# Designing a nanobody against PilT

The target is the twitching motility protein PilT from Bacillota, or possibly one domain of it: MIQYILGAKGAGKTKWLIDHANEDLHGGNGNIAFVEVDDDHIFSLDYNVRLINATEYGLENLDQFYGFLCGMLAMDYDLEKIYVDGIYKVLDLSVEDLETLRERLEALDIENREIYINVDYVESEIPDALKEYAQEVSLEA

The starting nanobody, numbered sequentially rather than by an antibody scheme, is: QVQLQESGGGLVQAGGSLRLSCAVSGILARDYNVYWYRQAPGKQRELVAIIKRNGKLIYADSAKGRFTISRDNTKNTVYLQMDNLKPEDTAVYYCNAGRGLPMYWGQGTQVTVSS

All structures and binding outcomes here are predictions from modeled complexes, not measurements.

## CDR1 and CDR2 near target I42 and E56

The first design changes Y to F at position 35 and R to Y at position 53, and is predicted to show a large loss in affinity relative to the starting sequence. Binder Y35, in CDR1, originally grazes target I42, while binder R53, in CDR2, grazes target Y57. The variant has no reliable pose, so we cannot tell whether the lost hydroxyl or the lost charge matters more. The start remains the parent sequence, meaning the best design so far.

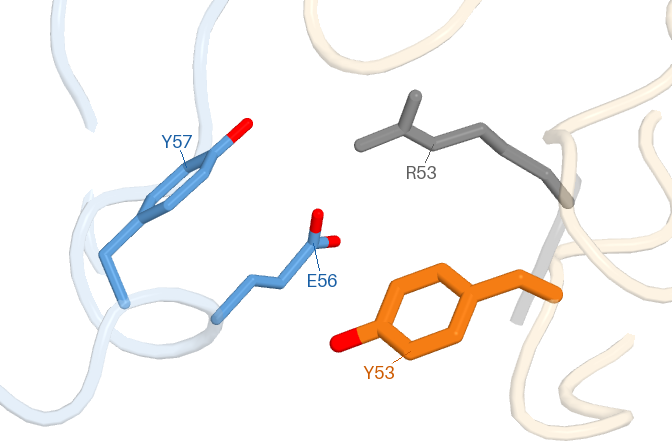
R to Y at position 53 near target E56 and Y57, with the old side chain gray, the new one orange and target residues blue. The close-ups each come from a single predicted structure, whose polar contacts are dashed; the text goes by what most predictions agree on, which may be fewer bonds.

Changing N to T at position 54 gives a better predicted binder than the parent sequence. In CDR2, N54 only brushes target E56, whereas T54 packs against it, and binder K52 adds packing against target D39. The compact, branched threonine may help settle this loop against the acidic patch. T54 is carried forward.

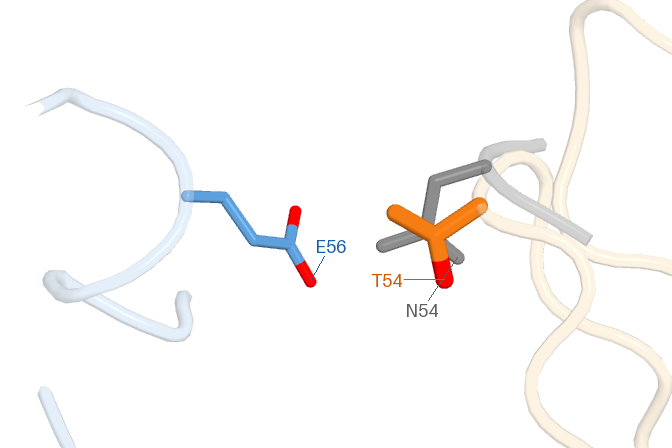
N to T at position 54, beside target E56.

## CDR3 and the face around target Y47

With N to D at position 33, I to M at position 58 and P to D at position 102, the complex is predicted to bind less tightly than the parent sequence. Binder N33 has no steady contact, but D33 brings a negative charge close to target E56. Binder M58 keeps the isoleucine's packing on target D39 and F43 and adds I42. In CDR3, D102 gives up the proline's packing on target Y47, and the backbone hydrogen bond from binder G100 to target L51 disappears. Repulsion and a loosened CDR3 are both plausible costs.

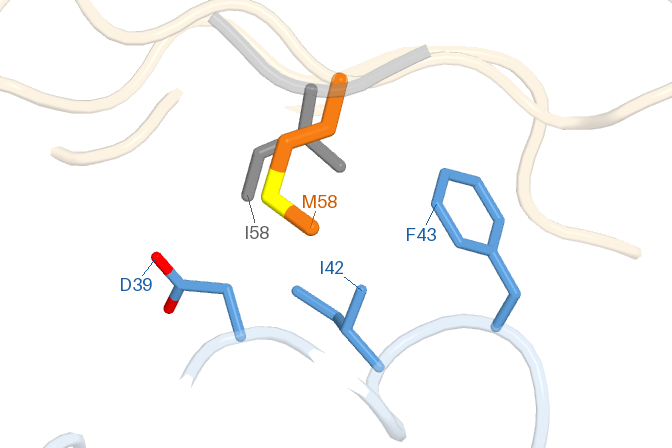
I to M at position 58, with target D39, I42 and F43.

For P to D at position 102 together with M to F at position 103, the predicted verdict is reduced binding. Binder F103 packs on target R50, where methionine had no steady contact, but D102 again leaves target Y47. The pose shifts, and binder G100 again loses its hydrogen bond. This repetition suggests that proline helps hold CDR3 in the parent's present arrangement, although neither design tests it alone.

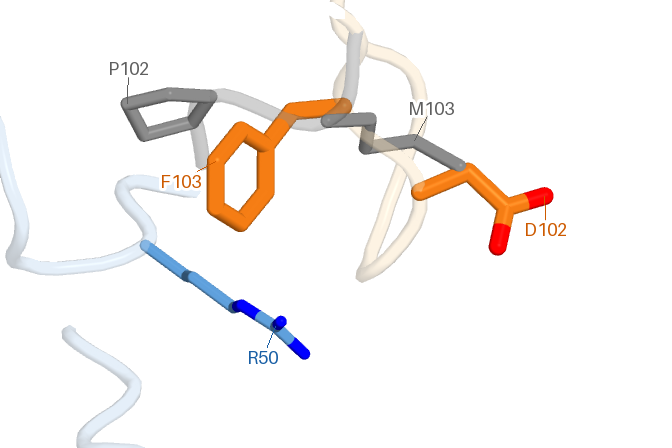
P to D at position 102 and M to F at position 103 near target R50, with the old binder laid onto the new pose.

After G to R at position 98, the binder is predicted to lose much of the parent's affinity. Binder G98 makes no steady target contact, and the arginine variant cannot be placed confidently. Glycine takes little room and permits unusual backbone angles, so a long side chain may not fit CDR3 as it currently sits.

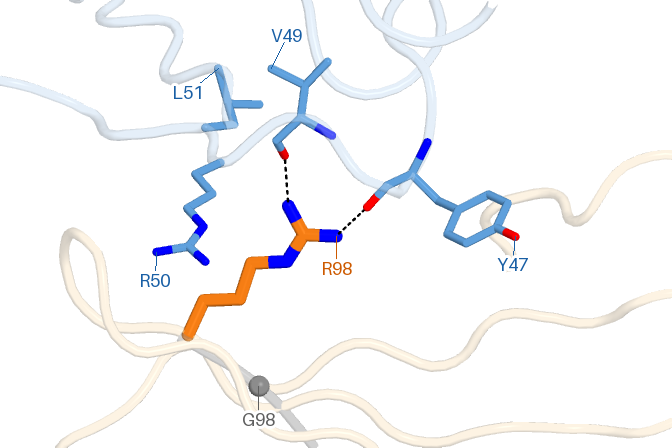
G to R at position 98, near target Y47, V49, R50 and L51.

## CDR2 and the acidic residues D39 and E56

The variant with R to I at position 53 and K to H at position 56 is a worse predicted binder than the parent sequence. In the parent, binder R53 forms a salt bridge with target E56, and binder K56 both packs on and forms a salt bridge with target D39. I53 makes no steady contact, and H56, shorter and usually uncharged, only skims D39. Losing these charge pairs probably explains the decline, though their shares cannot be separated.

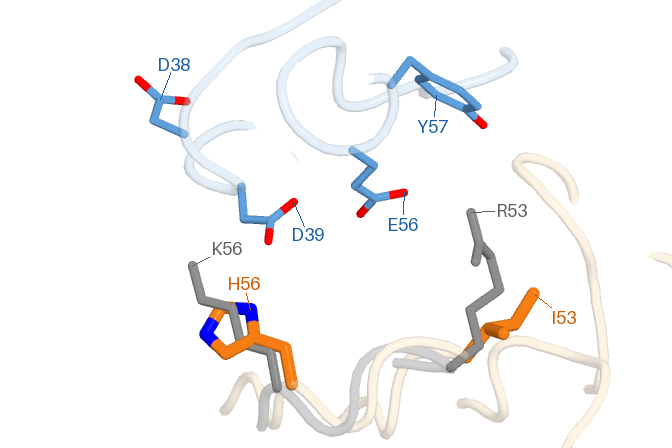
R to I at position 53 and K to H at position 56, with target D38, D39, E56 and Y57.

With T to K at position 54, the modeled complex binds less tightly than the parent sequence. Lysine might seem a natural partner for target E56, but it makes only glancing contact where threonine packs. Since asparagine also makes little contact here, close fit appears to matter more than charge at this position.

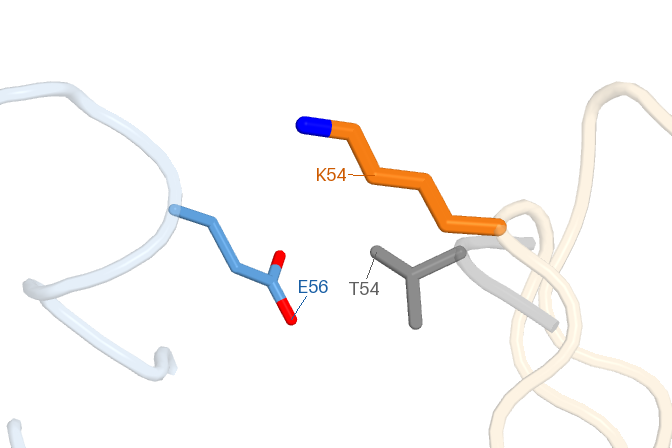
T to K at position 54, beside target E56.

The predicted verdict on R to L at position 53 with G to K at position 100 is greatly reduced binding. Leucine cannot reproduce binder R53's salt bridge to target E56, and lysine adds bulk and charge where binder G100 hydrogen-bonds to the backbone of target L51. No dependable pose emerges, so either change could be responsible.

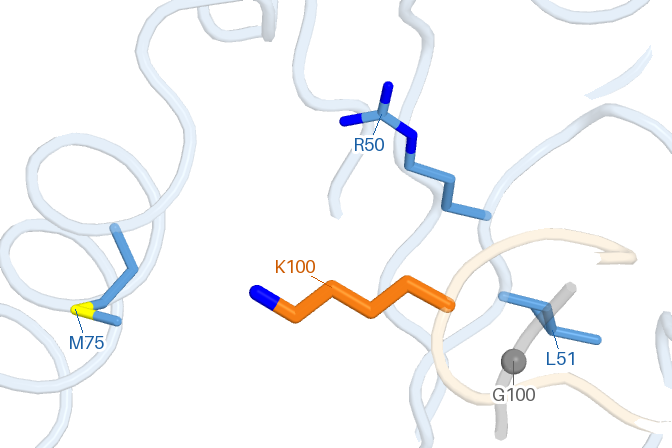
G to K at position 100, near target R50, L51 and M75.

## CDR3 and the surface around target R50

After I to V at position 50, K to D at position 56 and L to F at position 101, the binder is expected to lose affinity relative to the parent sequence. The shorter V50 scarcely reaches target I42, on which isoleucine packs. Binder D56 replaces a salt bridge to target D39 with a like charge. Binder F101 keeps the leucine's contact with target R50 but not with N48 or V49. Each change could contribute.

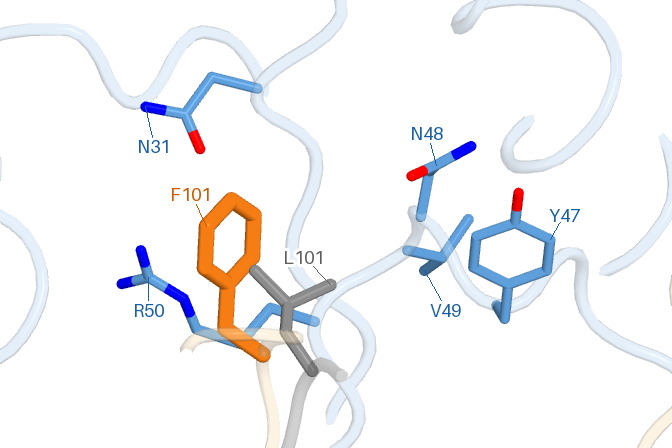
L to F at position 101, with target N31, Y47, N48, V49 and R50.

On its own, L to F at position 101 also makes a worse predicted binder than the parent sequence. The same contacts with target N48 and V49 vanish, leaving R50. This isolates one cost in the previous design: a flat, rigid ring seems to follow this surface less well than branched leucine, even though both are hydrophobic.

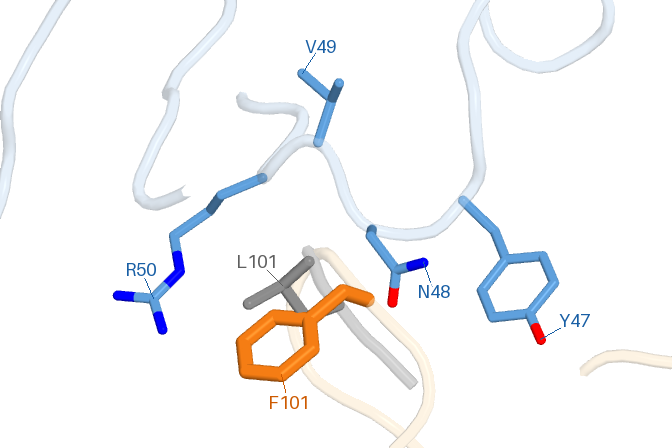
L to F at position 101 as a single change, with target Y47, N48, V49 and R50.

With G to R at position 98 and G to Y at position 100, the complex is predicted to bind more tightly than the parent sequence. The pose shifts. In place of glycine's backbone bond to target L51, binder Y100 packs among target I52, Y57, F68, G71, M72 and M75, a largely helical, hydrophobic pocket. Its backbone hydrogen-bonds to Y57, and it also bonds to the backbones of F68 and M72. Tyrosine suits such a site because it offers both a nonpolar ring and a polar tip.

Binder R98 now hydrogen-bonds to the backbone of target Y47 and V49, and binder N33 to target E56, while binder T54, K56 and L101 give up some packing. Because R98 alone was strongly unfavorable, Y100 probably supports a pose in which the arginine fits. Both changes are carried forward.

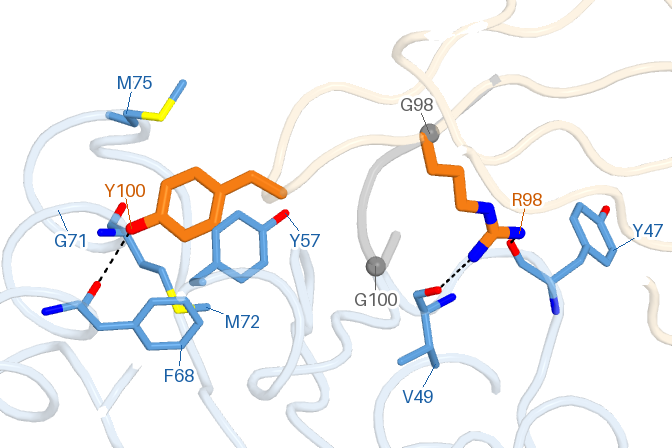
G to R at position 98 and G to Y at position 100, with target Y47, V49, Y57, F68, G71, M72 and M75 and the old binder laid onto the new pose.

## The CDR3 and CDR1 loops

For P to D at position 102 alone, the predicted verdict is improved binding. In this parent, binder P102 packs on target M75 rather than Y47. Aspartate hardly touches M75, but neighboring binder L101 gains packing there, so removing the rigid proline may let the loop settle. The same change appeared in designs that fared worse before CDR3 moved, which suggests that its value depends on context. D102 is kept.

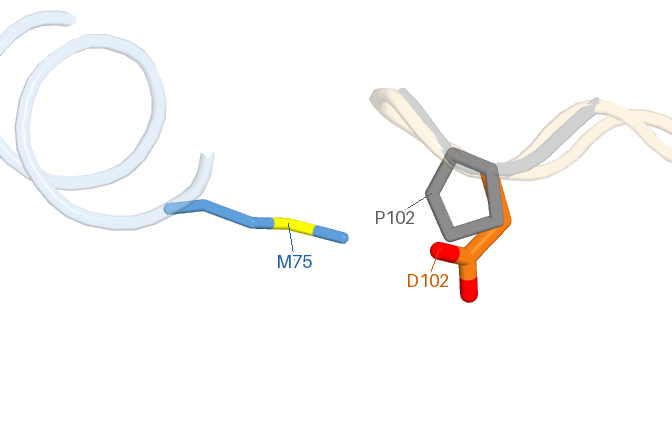
P to D at position 102, near target M75.

After A to F at position 29, the binder is predicted to have about the same affinity as the parent sequence. Neither side chain at this CDR1 position contacts the target steadily. Elsewhere, binder L101 gains packing on target I52, while binder K52 loses its packing on target D39 and binder R53 its salt bridge to target E56. These shifts may offset each other, and the parent stays unchanged.

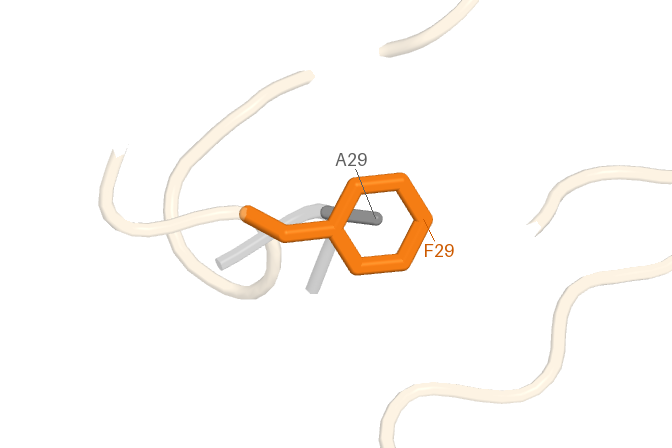
A to F at position 29, with no target residue close enough to draw.

Changing R to G at position 99 gives a far worse predicted binder than the parent sequence. Both residues only graze target Y57, so the contacts do not explain the result. One possibility is that glycine makes the backbone too flexible just before binder Y100.

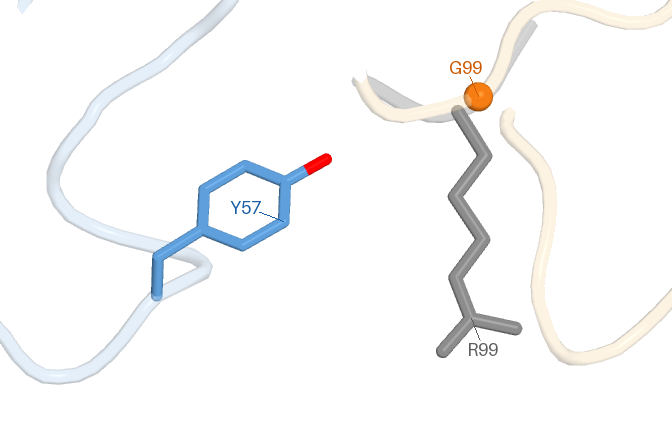
R to G at position 99, near target Y57.

With Y to L at position 100 and L to P at position 101, the complex is predicted to bind far less tightly than the parent sequence. Leucine lacks the ring and hydroxyl that binder Y100 brings to the pocket. Binder L101 packs on target R50, M72 and M75 and makes a backbone hydrogen bond to R50, whereas proline constrains the backbone and has no amide hydrogen to donate. The model finds no convincing pose, so these explanations remain tentative.

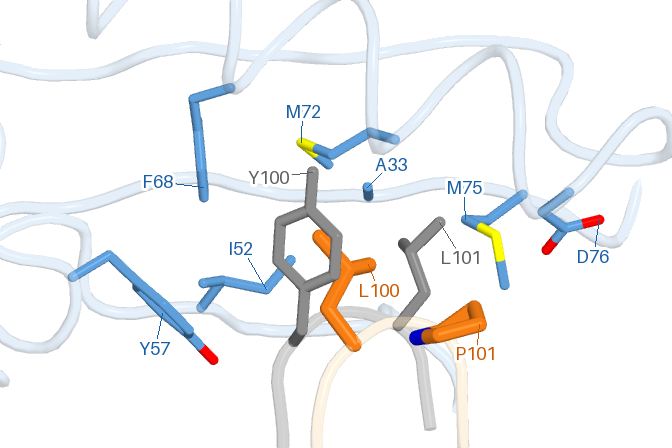
Y to L at position 100 and L to P at position 101, with target residues including I52, Y57, F68, M72 and M75.

The predicted verdict on R to K at position 98 with Y to L at position 100 is sharply reduced binding. Binder K98 bonds to the backbone of target Y47 but, unlike the forked arginine, misses V49. Binder L100 still packs on target I52, F68 and M75, yet loses Y57, G71, M72 and the hydrogen bonds of Y100. Binder N33 also loses its bond to target E56. Hydrophobicity alone seems insufficient for this pocket, though neither L100 design tests leucine by itself.

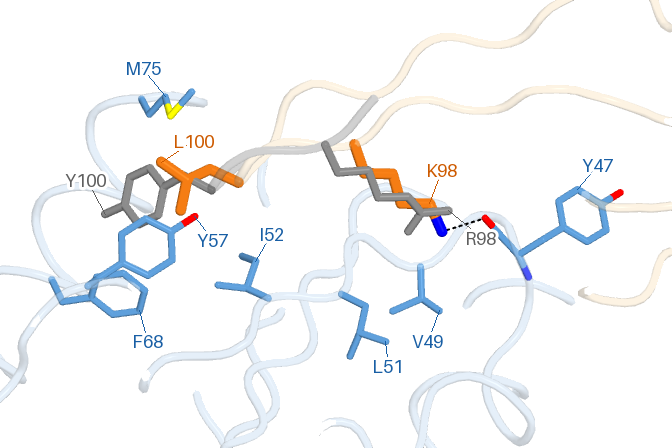
R to K at position 98 and Y to L at position 100, with target Y47, V49, L51, I52, Y57, F68 and M75.

After A to F at position 29, V to M at position 34 and Y to W at position 35, the binder is predicted to gain affinity over the parent sequence. Binder positions 29 and 34 make no steady target contact before or after, but the larger W35 packs on target I42, which tyrosine only brushes. Binder L101 gains packing on target I52 and binder K52 loses it on target D39, as with F29 alone. Since that single change was about neutral, W35 is the likeliest contributor, although an indirect effect of M34 cannot be excluded. All three changes are kept.

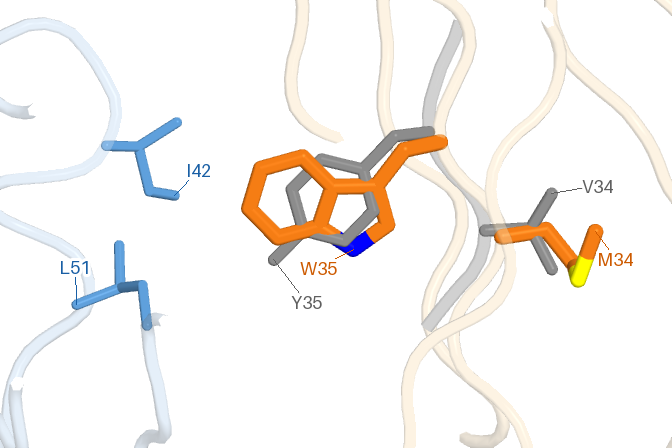
V to M at position 34 and Y to W at position 35, with target I42 and L51.

## What PilT wants from a binder

That design is the best overall, with a confidently modeled interface and far better predicted binding than the start. It carries F29, M34, W35, T54, R98, Y100 and D102: QVQLQESGGGLVQAGGSLRLSCAVSGILFRDYNMWWYRQAPGKQRELVAIIKRTGKLIYADSAKGRFTISRDNTKNTVYLQMDNLKPEDTAVYYCNARRYLDMYWGQGTQVTVSS

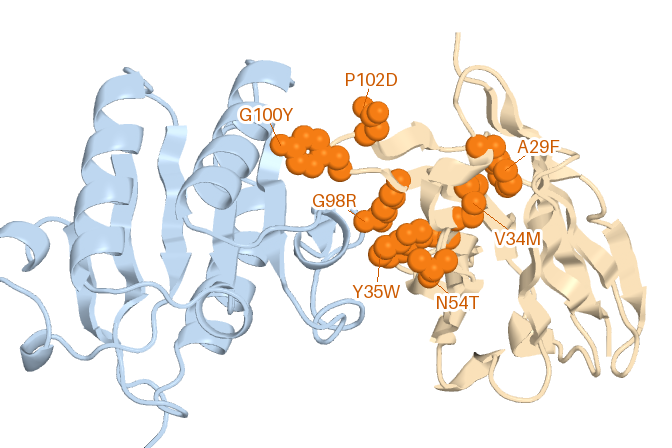
The final complex, with the target pale blue, the binder pale orange and side chains that differ from the start as orange spheres.

The predictions favor tyrosine at binder position 100, filling the pocket around target Y57, F68, M72 and M75 and hydrogen-bonding to its backbone. Beside it, they favor leucine at 101, against target R50, I52, M72 and M75, and arginine over glycine at 99. R98 is favored only in company with Y100, and its hydrogen bonds are not among the final model's steady contacts. D102 likewise helps only in the shifted pose.

Against target D39 and E56, the predictions favor positive side chains at binder positions 52, 53 and 56, with N33 as a neutral hydrogen-bond partner and compact threonine at 54. Target I42 and F43 take hydrophobic packing from binder W35, L47, I50, I58 and A60, while framework Y37, R45 and W105 cover target Y47. These framework contacts and K52 were never varied, so their importance is inferred from the structures alone.

The predictions argue against placing acidic residues beside target D39 or E56, giving up the CDR2 salt bridges, replacing Y100 with leucine, or putting proline at 101. Phenylalanine at 101 is also disfavored, at least in the earlier pose. Any change in CDR3 is best reassessed whenever its neighbors change.